# Shaping a nanobody against an HPr domain-containing protein

The target, a bacterial HPr domain-containing protein: MIREKITILNENGLHALPASRFVRLAEKFKSDVTIAKDDVEVSGKSIMGILTLACEKGSKVVLTTSGDDEEKAMNALRKILEGQD

The starting nanobody: EVQLVESGGGLVQPGGSLRLSCAASGRTSGIRAMAWYRQAPGKGRELVAGILGGGATIYADSVKGRFTISRDNAKNTLYLQMNSLRPEDTAVYYCAADALVPSEGSPDRFVLTEYWGQGTLVTVSS

Structure prediction before any mutation:
């Protein structure tokens, strides 16, 4: 299990397009993916969950990946949150 | 615990219309978002339309301008009006709700939990 505090640097936060990219990428990994903001945790594989979290640029979140490919999942998903696709 | 029951599916000709309903019951006060998904044979489940807690709506590109999502909060019912139906819209349509559930042992933490209905079949065919 890997857990990281990440400040979202993507100019569009986790709105429509970045949220869709995040979820599609997360679904490619076998690891469980969760993201938490303001004491609410959601599955990183749920598009409506991610949109409901309402992350803006500057939001501080905790990303957690757990499974056989947890390191690859963390590295790939961090890039989306930090605006590096 | 949230229960969702879909209705309104059926057989319709191309160009026709259907209205799907999803009745929510149980602990509905925690619901923060509701959505319709669909799954065609041999394909994965995809988002069709959603309503966020503030009333904002989202649609898949393939249904924009043809489908309208709406919610009656007094009846705890989600609707999907489907117009100008195409054979490609043939799928099982699922209602989903994302609801806050308190985290075990932590009364000030929540997990946003996704609940699903059993689905309703829509067939668009001549």
């Amino acid at each position: 299990m890997i857990r990281e505090k990440i400040t979202i640097l993507n100019e569009n936060g986790l709105h429509a397009l970045p949220a869709s990219r995040f979820v599609r990428l997360a679904e490619k990994f076998k690891s469980d993916v969760t993201i938490a903001k303001d004491d609410v945790e959601v599955s990183g594989k749920s598009i409506m969950g991610i949109l409901t979290l309402a992350c803006e640029k500057g939001s501080k979140v905790v990303l957690t990946t757990s499974g056989d490919d947890e390191e690859k999942a963390m590295n790939a998903l961090r890039k989306i949150l930090e605006g590096q696709d | 615990e949230v229960q969702l029951v879909e209705s309104g599916g059926g057989l319709v000709q191309p160009g026709g219309s259907l209205r799907l309903s999803c009745a929510a019951s149980g602990r509905t006060s925690g619901i923060r978002a509701m959505a319709w998904y669909r799954q065609a044979p041999g394909k994965g489940r995809e988002l069709v339309a959603g309503i966020l807690g503030g009333g904002a709506t989202i649609y898949a590109d393939s249904v924009k301008g043809r489908f309208t999502i709406s919610r009656d909060n007094a009846k705890n019912t989600l609707y999907l009006q489907m117009n100008s139906l195409r054979p490609e819209d043939t799928a099982v349509y699922y209602c989903a709700a994302d609801a806050l559930v308190p985290s075990e042992g932590s009364p000030d933490r929540f997990v946003l939990t996704e609940y699903w209905g059993q689905g309703t079949l829509v067939t668009v065919s001549s």

Residues are numbered sequentially along each chain, with no antibody scheme. The target's site combines a loop and strand, D39 to V42, with a helical patch from I47 to T52, preceded by S46.

In the starting binder, A35 of CDR1, L52 of CDR2, and framework residues Y37 and L47 cover the helical patch. From CDR3, F110 and L112 form backbone hydrogen bonds along the loop and strand, L100 rests on target V40, and E114 hydrogen-bonds to target S46.

All structures and outcomes here come from computational prediction, not measurement. Each mutant is built from and compared with the incumbent, the best design so far.

## CDR3 along the target's strand

Would F110H, V111H and L112Y disrupt binding to the target?

Prediction: Yes, severely. In the incumbent, the backbone of F110 pairs with target D39 and E41, while V111 only grazes E41. Binder L112 bonds to the E41 backbone and fits its side chain against target V42, G49 and T52. Tyrosine may be too bulky for that space, but the mutant cannot be placed reliably, and any of the replacements could be responsible.

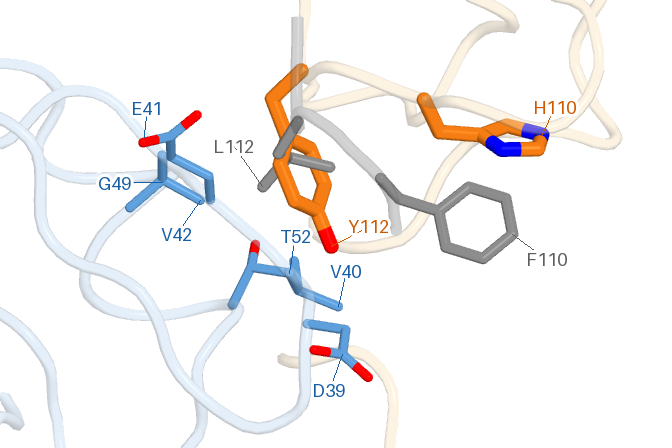
L112Y and F110H beside target D39, E41, V42 and T52, with old side chains gray, new ones orange and target residues blue. Only one of the repeated predictions is pictured each time, with dashes for its possible hydrogen bonds; a bond that most other predictions lack is treated as absent in the text.

Should the combination A35V, I58L and F110A be avoided?

Prediction: Yes, binding drops sharply. Binder A35 sits against target M48, and I58 in CDR2 brushes M48 and L51. Valine might crowd the methionine, or losing the ring at 110 might unsettle the paired stretch of CDR3. No dependable pose emerges to separate these ideas.

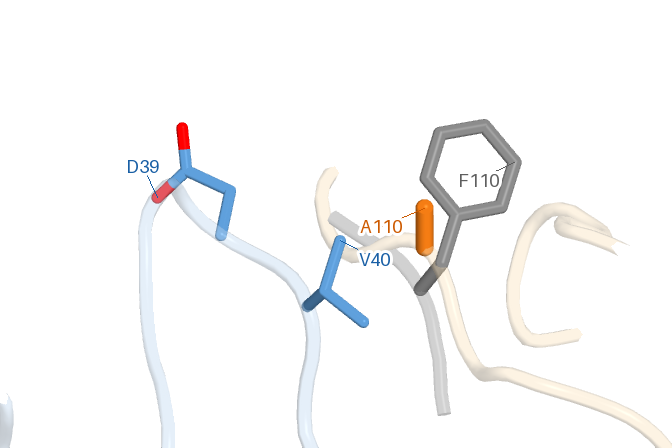
F110A beside target D39 and V40.

Is the mutant with R32S, I51W and F110I better, worse or the same as the incumbent?

Prediction: Far worse. Binder R32 in CDR1 and I51 in CDR2 have only glancing contact with target T52 and M48, respectively. Isoleucine keeps position 110 hydrophobic but exchanges a flat ring for a branched chain, while tryptophan adds considerable bulk at 51. Either could distort a loop, though the mutant's placement is too uncertain to tell.

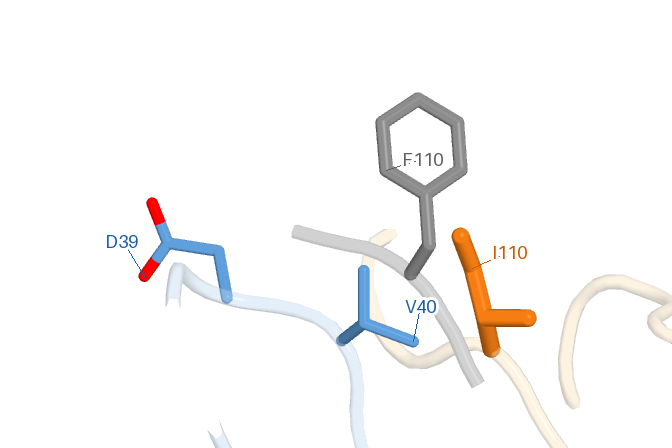
F110I beside target D39 and V40.

What do I51Y and D108A do to the strength of the complex?

Prediction: They strengthen it, and this mutant becomes the incumbent. Y51 skims target M48 just as isoleucine does. Where D108 hardly reaches target D39, however, A108 nestles against D39, V40 and E41. Binder S106 gains a hydrogen bond to E41, and R109 now lies against D39 and pairs with its backbone. Removing a negative charge plausibly lets CDR3 approach this acidic stretch, although neither replacement is tested alone.

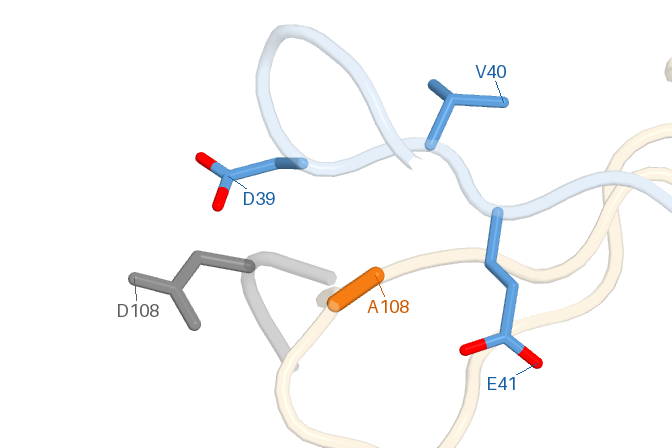
D108A with target D39, V40 and E41, the old binder laid onto the new pose.

Do G50Y, R109Y and F110W confer improved recognition of the target?

Prediction: No, recognition worsens greatly. Binder G50 lies at the fringe of target M48, and R109 and F110 both pair with the D39 backbone. Large rings at all these positions may overfill the interface, but there is no trustworthy model of the complex to confirm it.

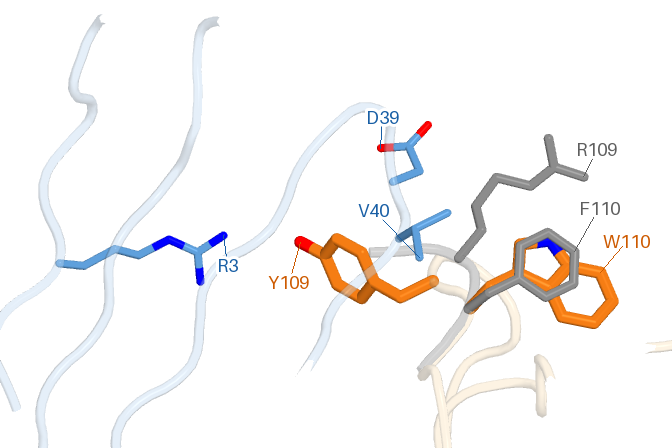
F110W and R109Y near target R3, D39 and V40.

Would R109K and F110Y disrupt binding?

Prediction: No, binding looks undisturbed, and the incumbent stays. K109 keeps the close contact and backbone bond with target D39, and Y110 keeps the backbone bonds to D39 and E41. Both replacements preserve the side chain's character, a positive charge at 109 and a six-membered aromatic ring at 110, which probably explains the tolerance.

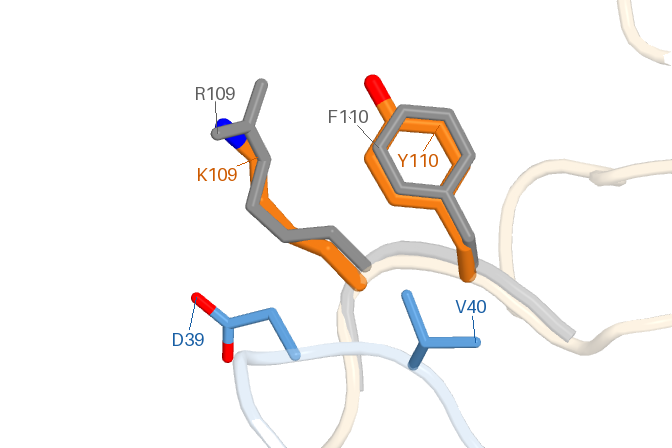
F110Y and R109K beside target D39 and V40.

## Between the strand and the helix

Should D98T, V111Y and L112D be avoided as a set?

Prediction: Yes, binding falls steeply. Binder D98 in CDR3 lightly touches target S46, M48 and G49, and V111 is similarly peripheral. L112D puts a carboxylate where leucine meets target V42, G49 and T52, close to acidic E41. Burying that charge is a likely cost, though the mutant has no reliable pose to inspect.

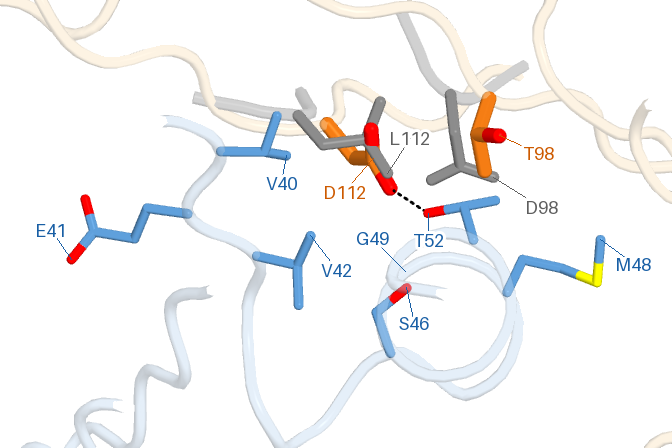
L112D and D98T among target E41, V42, S46, M48 and T52.

Is the A35E and L100V mutant better, worse or the same for binding?

Prediction: Worse. E35 still meets target M48, and V100 still meets V40. But binder Y37 and L47 lose target I47, and E114 loses its bond to S46. A new salt bridge from binder R109 to target D39 does not rescue the design. A charged, longer side chain against the nonpolar methionine may shift the binder on the helix.

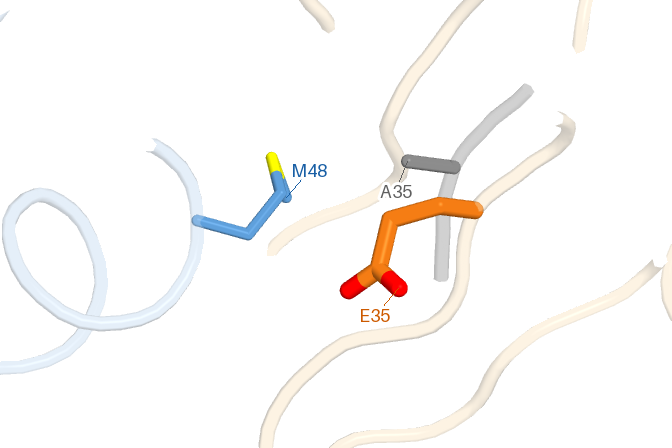
A35E beside target M48.

What do R109K, F110Y and E114T do to the strength of the complex?

Prediction: They strengthen it, and all three are carried forward. K109 and Y110 retain the backbone pairing. Because that pair is neutral by itself, the gain points to E114T, at least in their company. Yet T114 gives up the hydrogen bond to target S46, and binder Y37 loses contact with target I47, so the contacts do not explain the improvement. Shedding negative charge is one possibility.

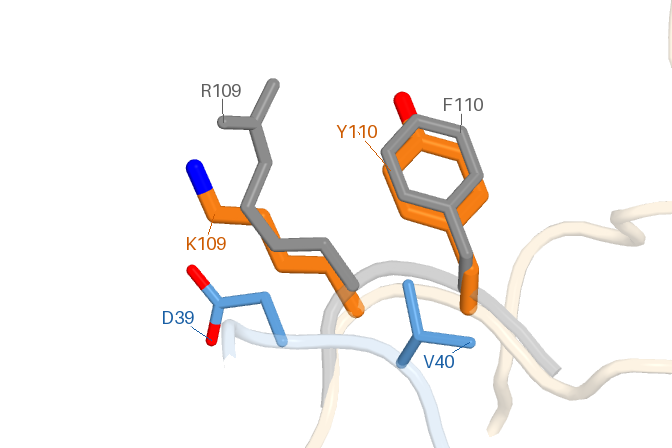
F110Y and R109K with target D39 and V40.

Do A108G and L112V improve recognition of the target?

Prediction: No, recognition becomes much poorer. Each replacement removes a carbon from a residue in close contact: A108 lies on target D39, V40 and E41, and L112 on V42 and T52. The mutant finds no convincing placement. Valine may fall short of the helix, and glycine may loosen the loop.

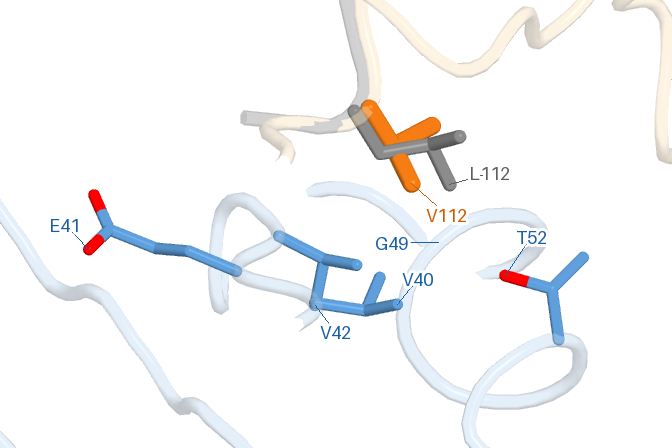
L112V near target E41, V42 and T52.

## The middle of CDR3 and its neighbours

Would L52A, S106F and L112I disrupt binding?

Prediction: Yes, badly. Binder A52 loses leucine's contact with target L51 and scarcely reaches M48. F106 trades the hydrogen bond to target E41 for contact with R3. I112 keeps its backbone bond but lies against target V40 and V42, leaving T52. Together these changes suggest a weaker hold on the helix, even though the strand pairing survives.

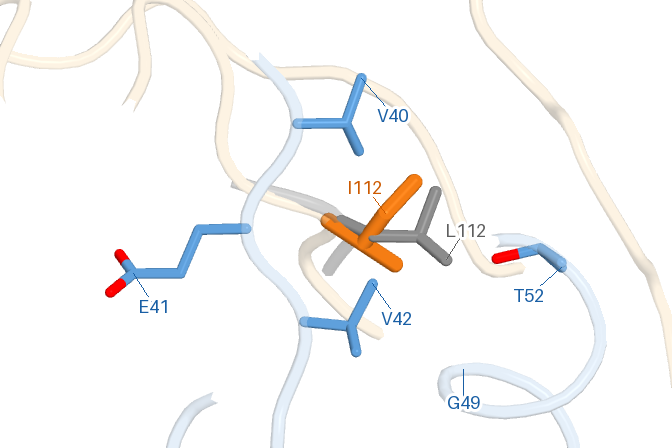
L112I near target V40, E41, V42 and T52.

Should S106P with V111G be avoided?

Prediction: Yes, binding drops. Proline lacks serine's hydroxyl, and position 106 exchanges its bond to target E41 for a backbone hydrogen bond to R3. Binder S103 takes over bonding to E41, and P107 moves from target R3 to V62. G111 remains marginal to the interface. Since the contacts mostly rearrange, the cost may lie in loop shape, with proline restricting one spot and glycine slackening another.

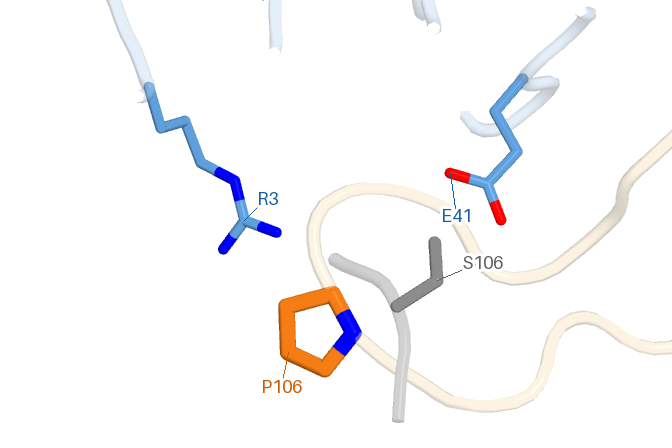
S106P with target R3 and E41.

Is the R32L and L112Y mutant better, worse or the same as the incumbent?

Prediction: Much worse. Binder R32 merely brushes target T52, whereas L112 fits against both V42 and T52. This is the second mutant with Y112 that cannot be docked with confidence, and its companion replacement is different, which adds to the suspicion that the ring does not fit.

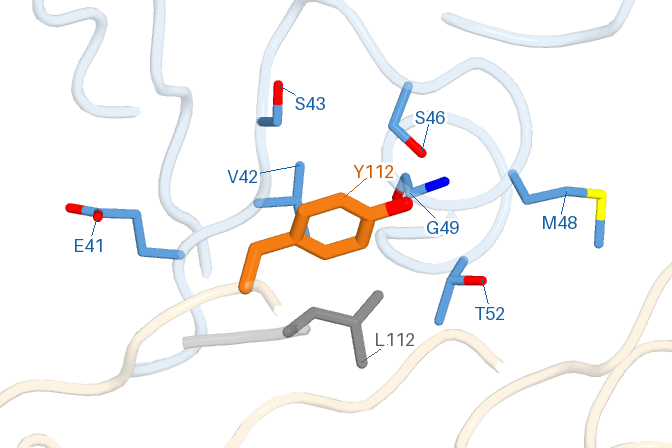
L112Y near target V42, G49 and T52, the mutant laid onto the earlier design's pose.

## Around target M48

What do G50H, Y51M and V111H do to the strength of the complex?

Prediction: They weaken it. Unlike glycine, H50 presses against target M48 and L51 and hydrogen-bonds to T52. H111 settles onto target E41, while M51 has no lasting contact. Binder A33 and L52 gain T52 and Y37 gains M48, but L47 and L52 both lose M48, and L47 also loses target I47. The histidine at 50 may be making its contacts by displacing better ones.

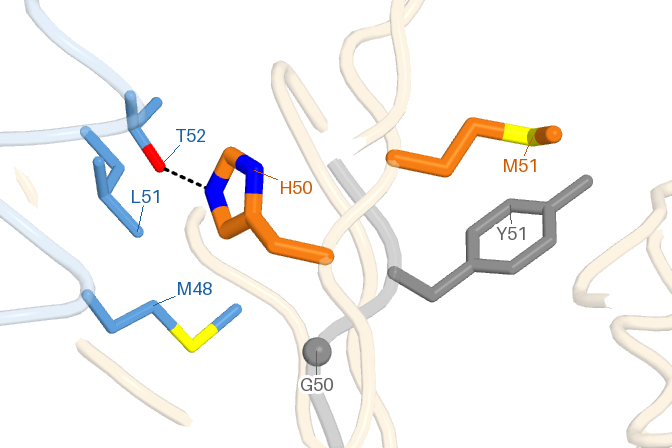
G50H and Y51M beside target M48, L51 and T52.

Do Y51I, D98L and S106G confer improved recognition?

Prediction: Yes, recognition improves, and this is the new incumbent. Position 51 returns to isoleucine, still at the edge of target M48. L98 lies against M48 where aspartate only grazes it, a sensible match of nonpolar side chains, although binder L52 loses that methionine. G106 gives up the bond to target E41, but neighbouring P107 gains A36, E41 and V62, perhaps because glycine lets the loop turn more closely. The credit cannot be divided among the replacements.

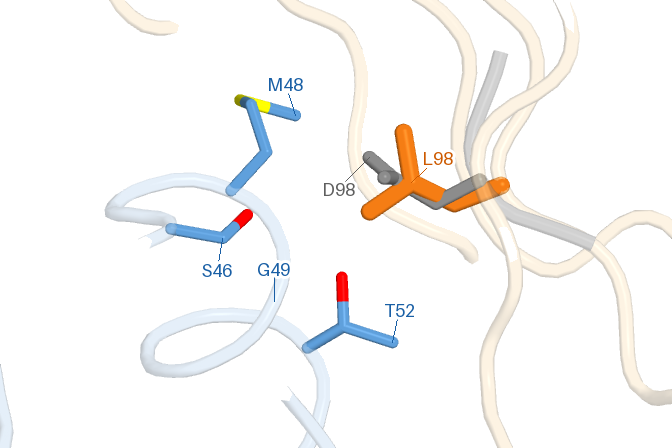
D98L near target S46, M48, G49 and T52.

## Around target D39 and E41

Would L100W, A108R and L112H disrupt binding?

Prediction: Yes, to a large degree. W100 keeps target V40 and reaches T52, while H112 loses T52 and lies on V42 and G49. R108 contacts target A36, D39 and E41 but leaves V40. Binder P107 loses target R3 and A36, and A35 loses M48. The larger side chains seem to shift the interface, and new contacts, including a salt bridge from binder D61 to target R24, do not compensate.

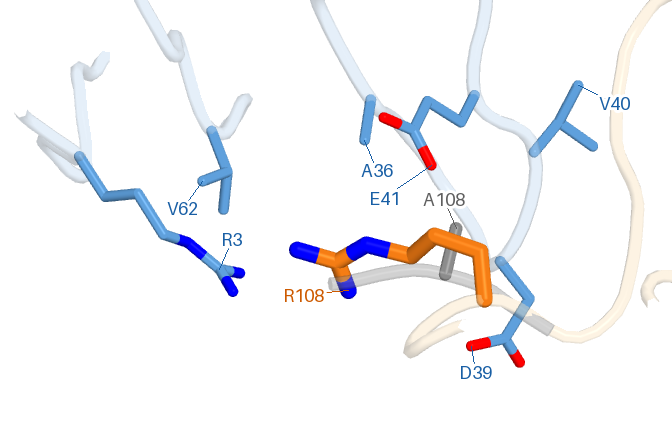
A108R among target R3, A36, D39, V40 and E41.

Should R32E with V111D be avoided?

Prediction: Yes, binding drops a long way. E32, like arginine, only skims target T52. D111, however, turns a light contact with target E41 into a meeting of negative charges, and binder P107 loses target R3 and A36. Repulsion is the natural inference, though the charge reversal at 32 may contribute.

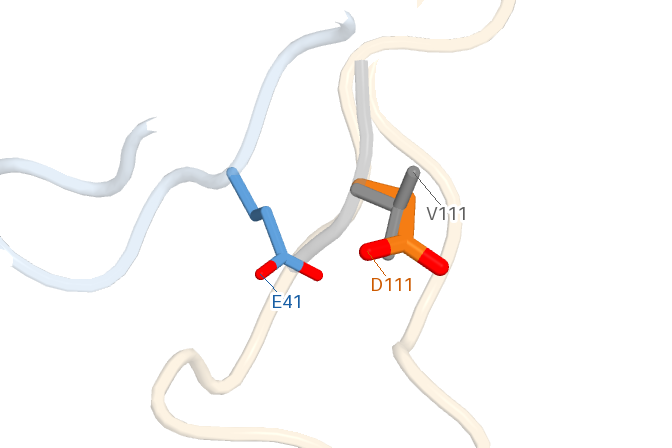
V111D beside target E41.

Is the mutant with L52T, A108R and Y110K better, worse or the same?

Prediction: Far worse. T52 retains little of leucine's contact with target L51. K110 preserves the backbone bonds, but R108 loses alanine's close fit and only brushes target D39, while binder P107 comes away from R3, A36 and E41. Positive charge near an acidic stretch apparently cannot substitute for fit.

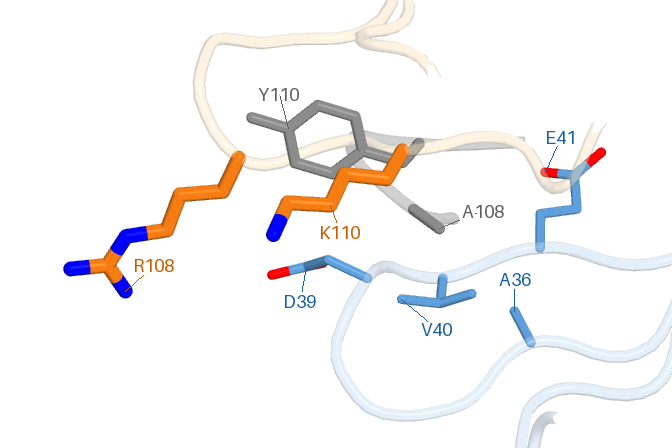
Y110K and A108R near target A36, D39, V40 and E41.

## The interface as a whole

The best design is the incumbent formed by Y51I, D98L and S106G, and it is predicted to bind far better than the start, with a confidently modelled interface. Its net replacements are D98L, S106G, D108A, R109K, F110Y and E114T.

Its sequence: EVQLVESGGGLVQPGGSLRLSCAASGRTSGIRAMAWYRQAPGKGRELVAGILGGGATIYADSVKGRFTISRDNAKNTLYLQMNSLRPEDTAVYYCAALALVPSEGGPAKYVLTTYWGQGTLVTVSS

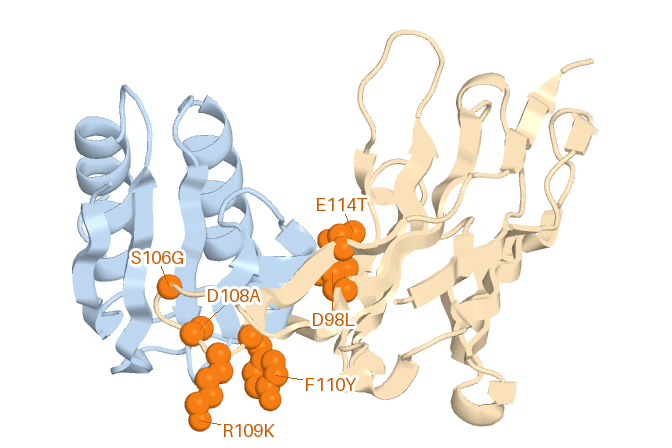
The final complex, with the target pale blue, the binder pale orange and side chains that differ from the start as orange spheres.

So what does this target want from a binder? The predictions favor a CDR3 whose backbone, at K109, Y110 and L112, pairs with target D39 and E41. Arginine or lysine serves at 109, and phenylalanine or tyrosine at 110. Leucine at 112 spans target V42 and T52, and every mutant replacing it fares far worse, though always with other changes present. Just upstream, the compact run of G106, P107 and A108 lets the loop lie close, while L100 covers target V40.

On the helix, the predictions favor nonpolar surroundings for target M48, supplied by binder A35, L47, I58 and L98, with L52 against target L51. They also prefer threonine to glutamate at binder position 114. With the caution that replacements come in groups, they argue against acidic residues at binder positions 35, 108, 111 and 112, bulky ones at 50 and 108, and shorter ones at 52.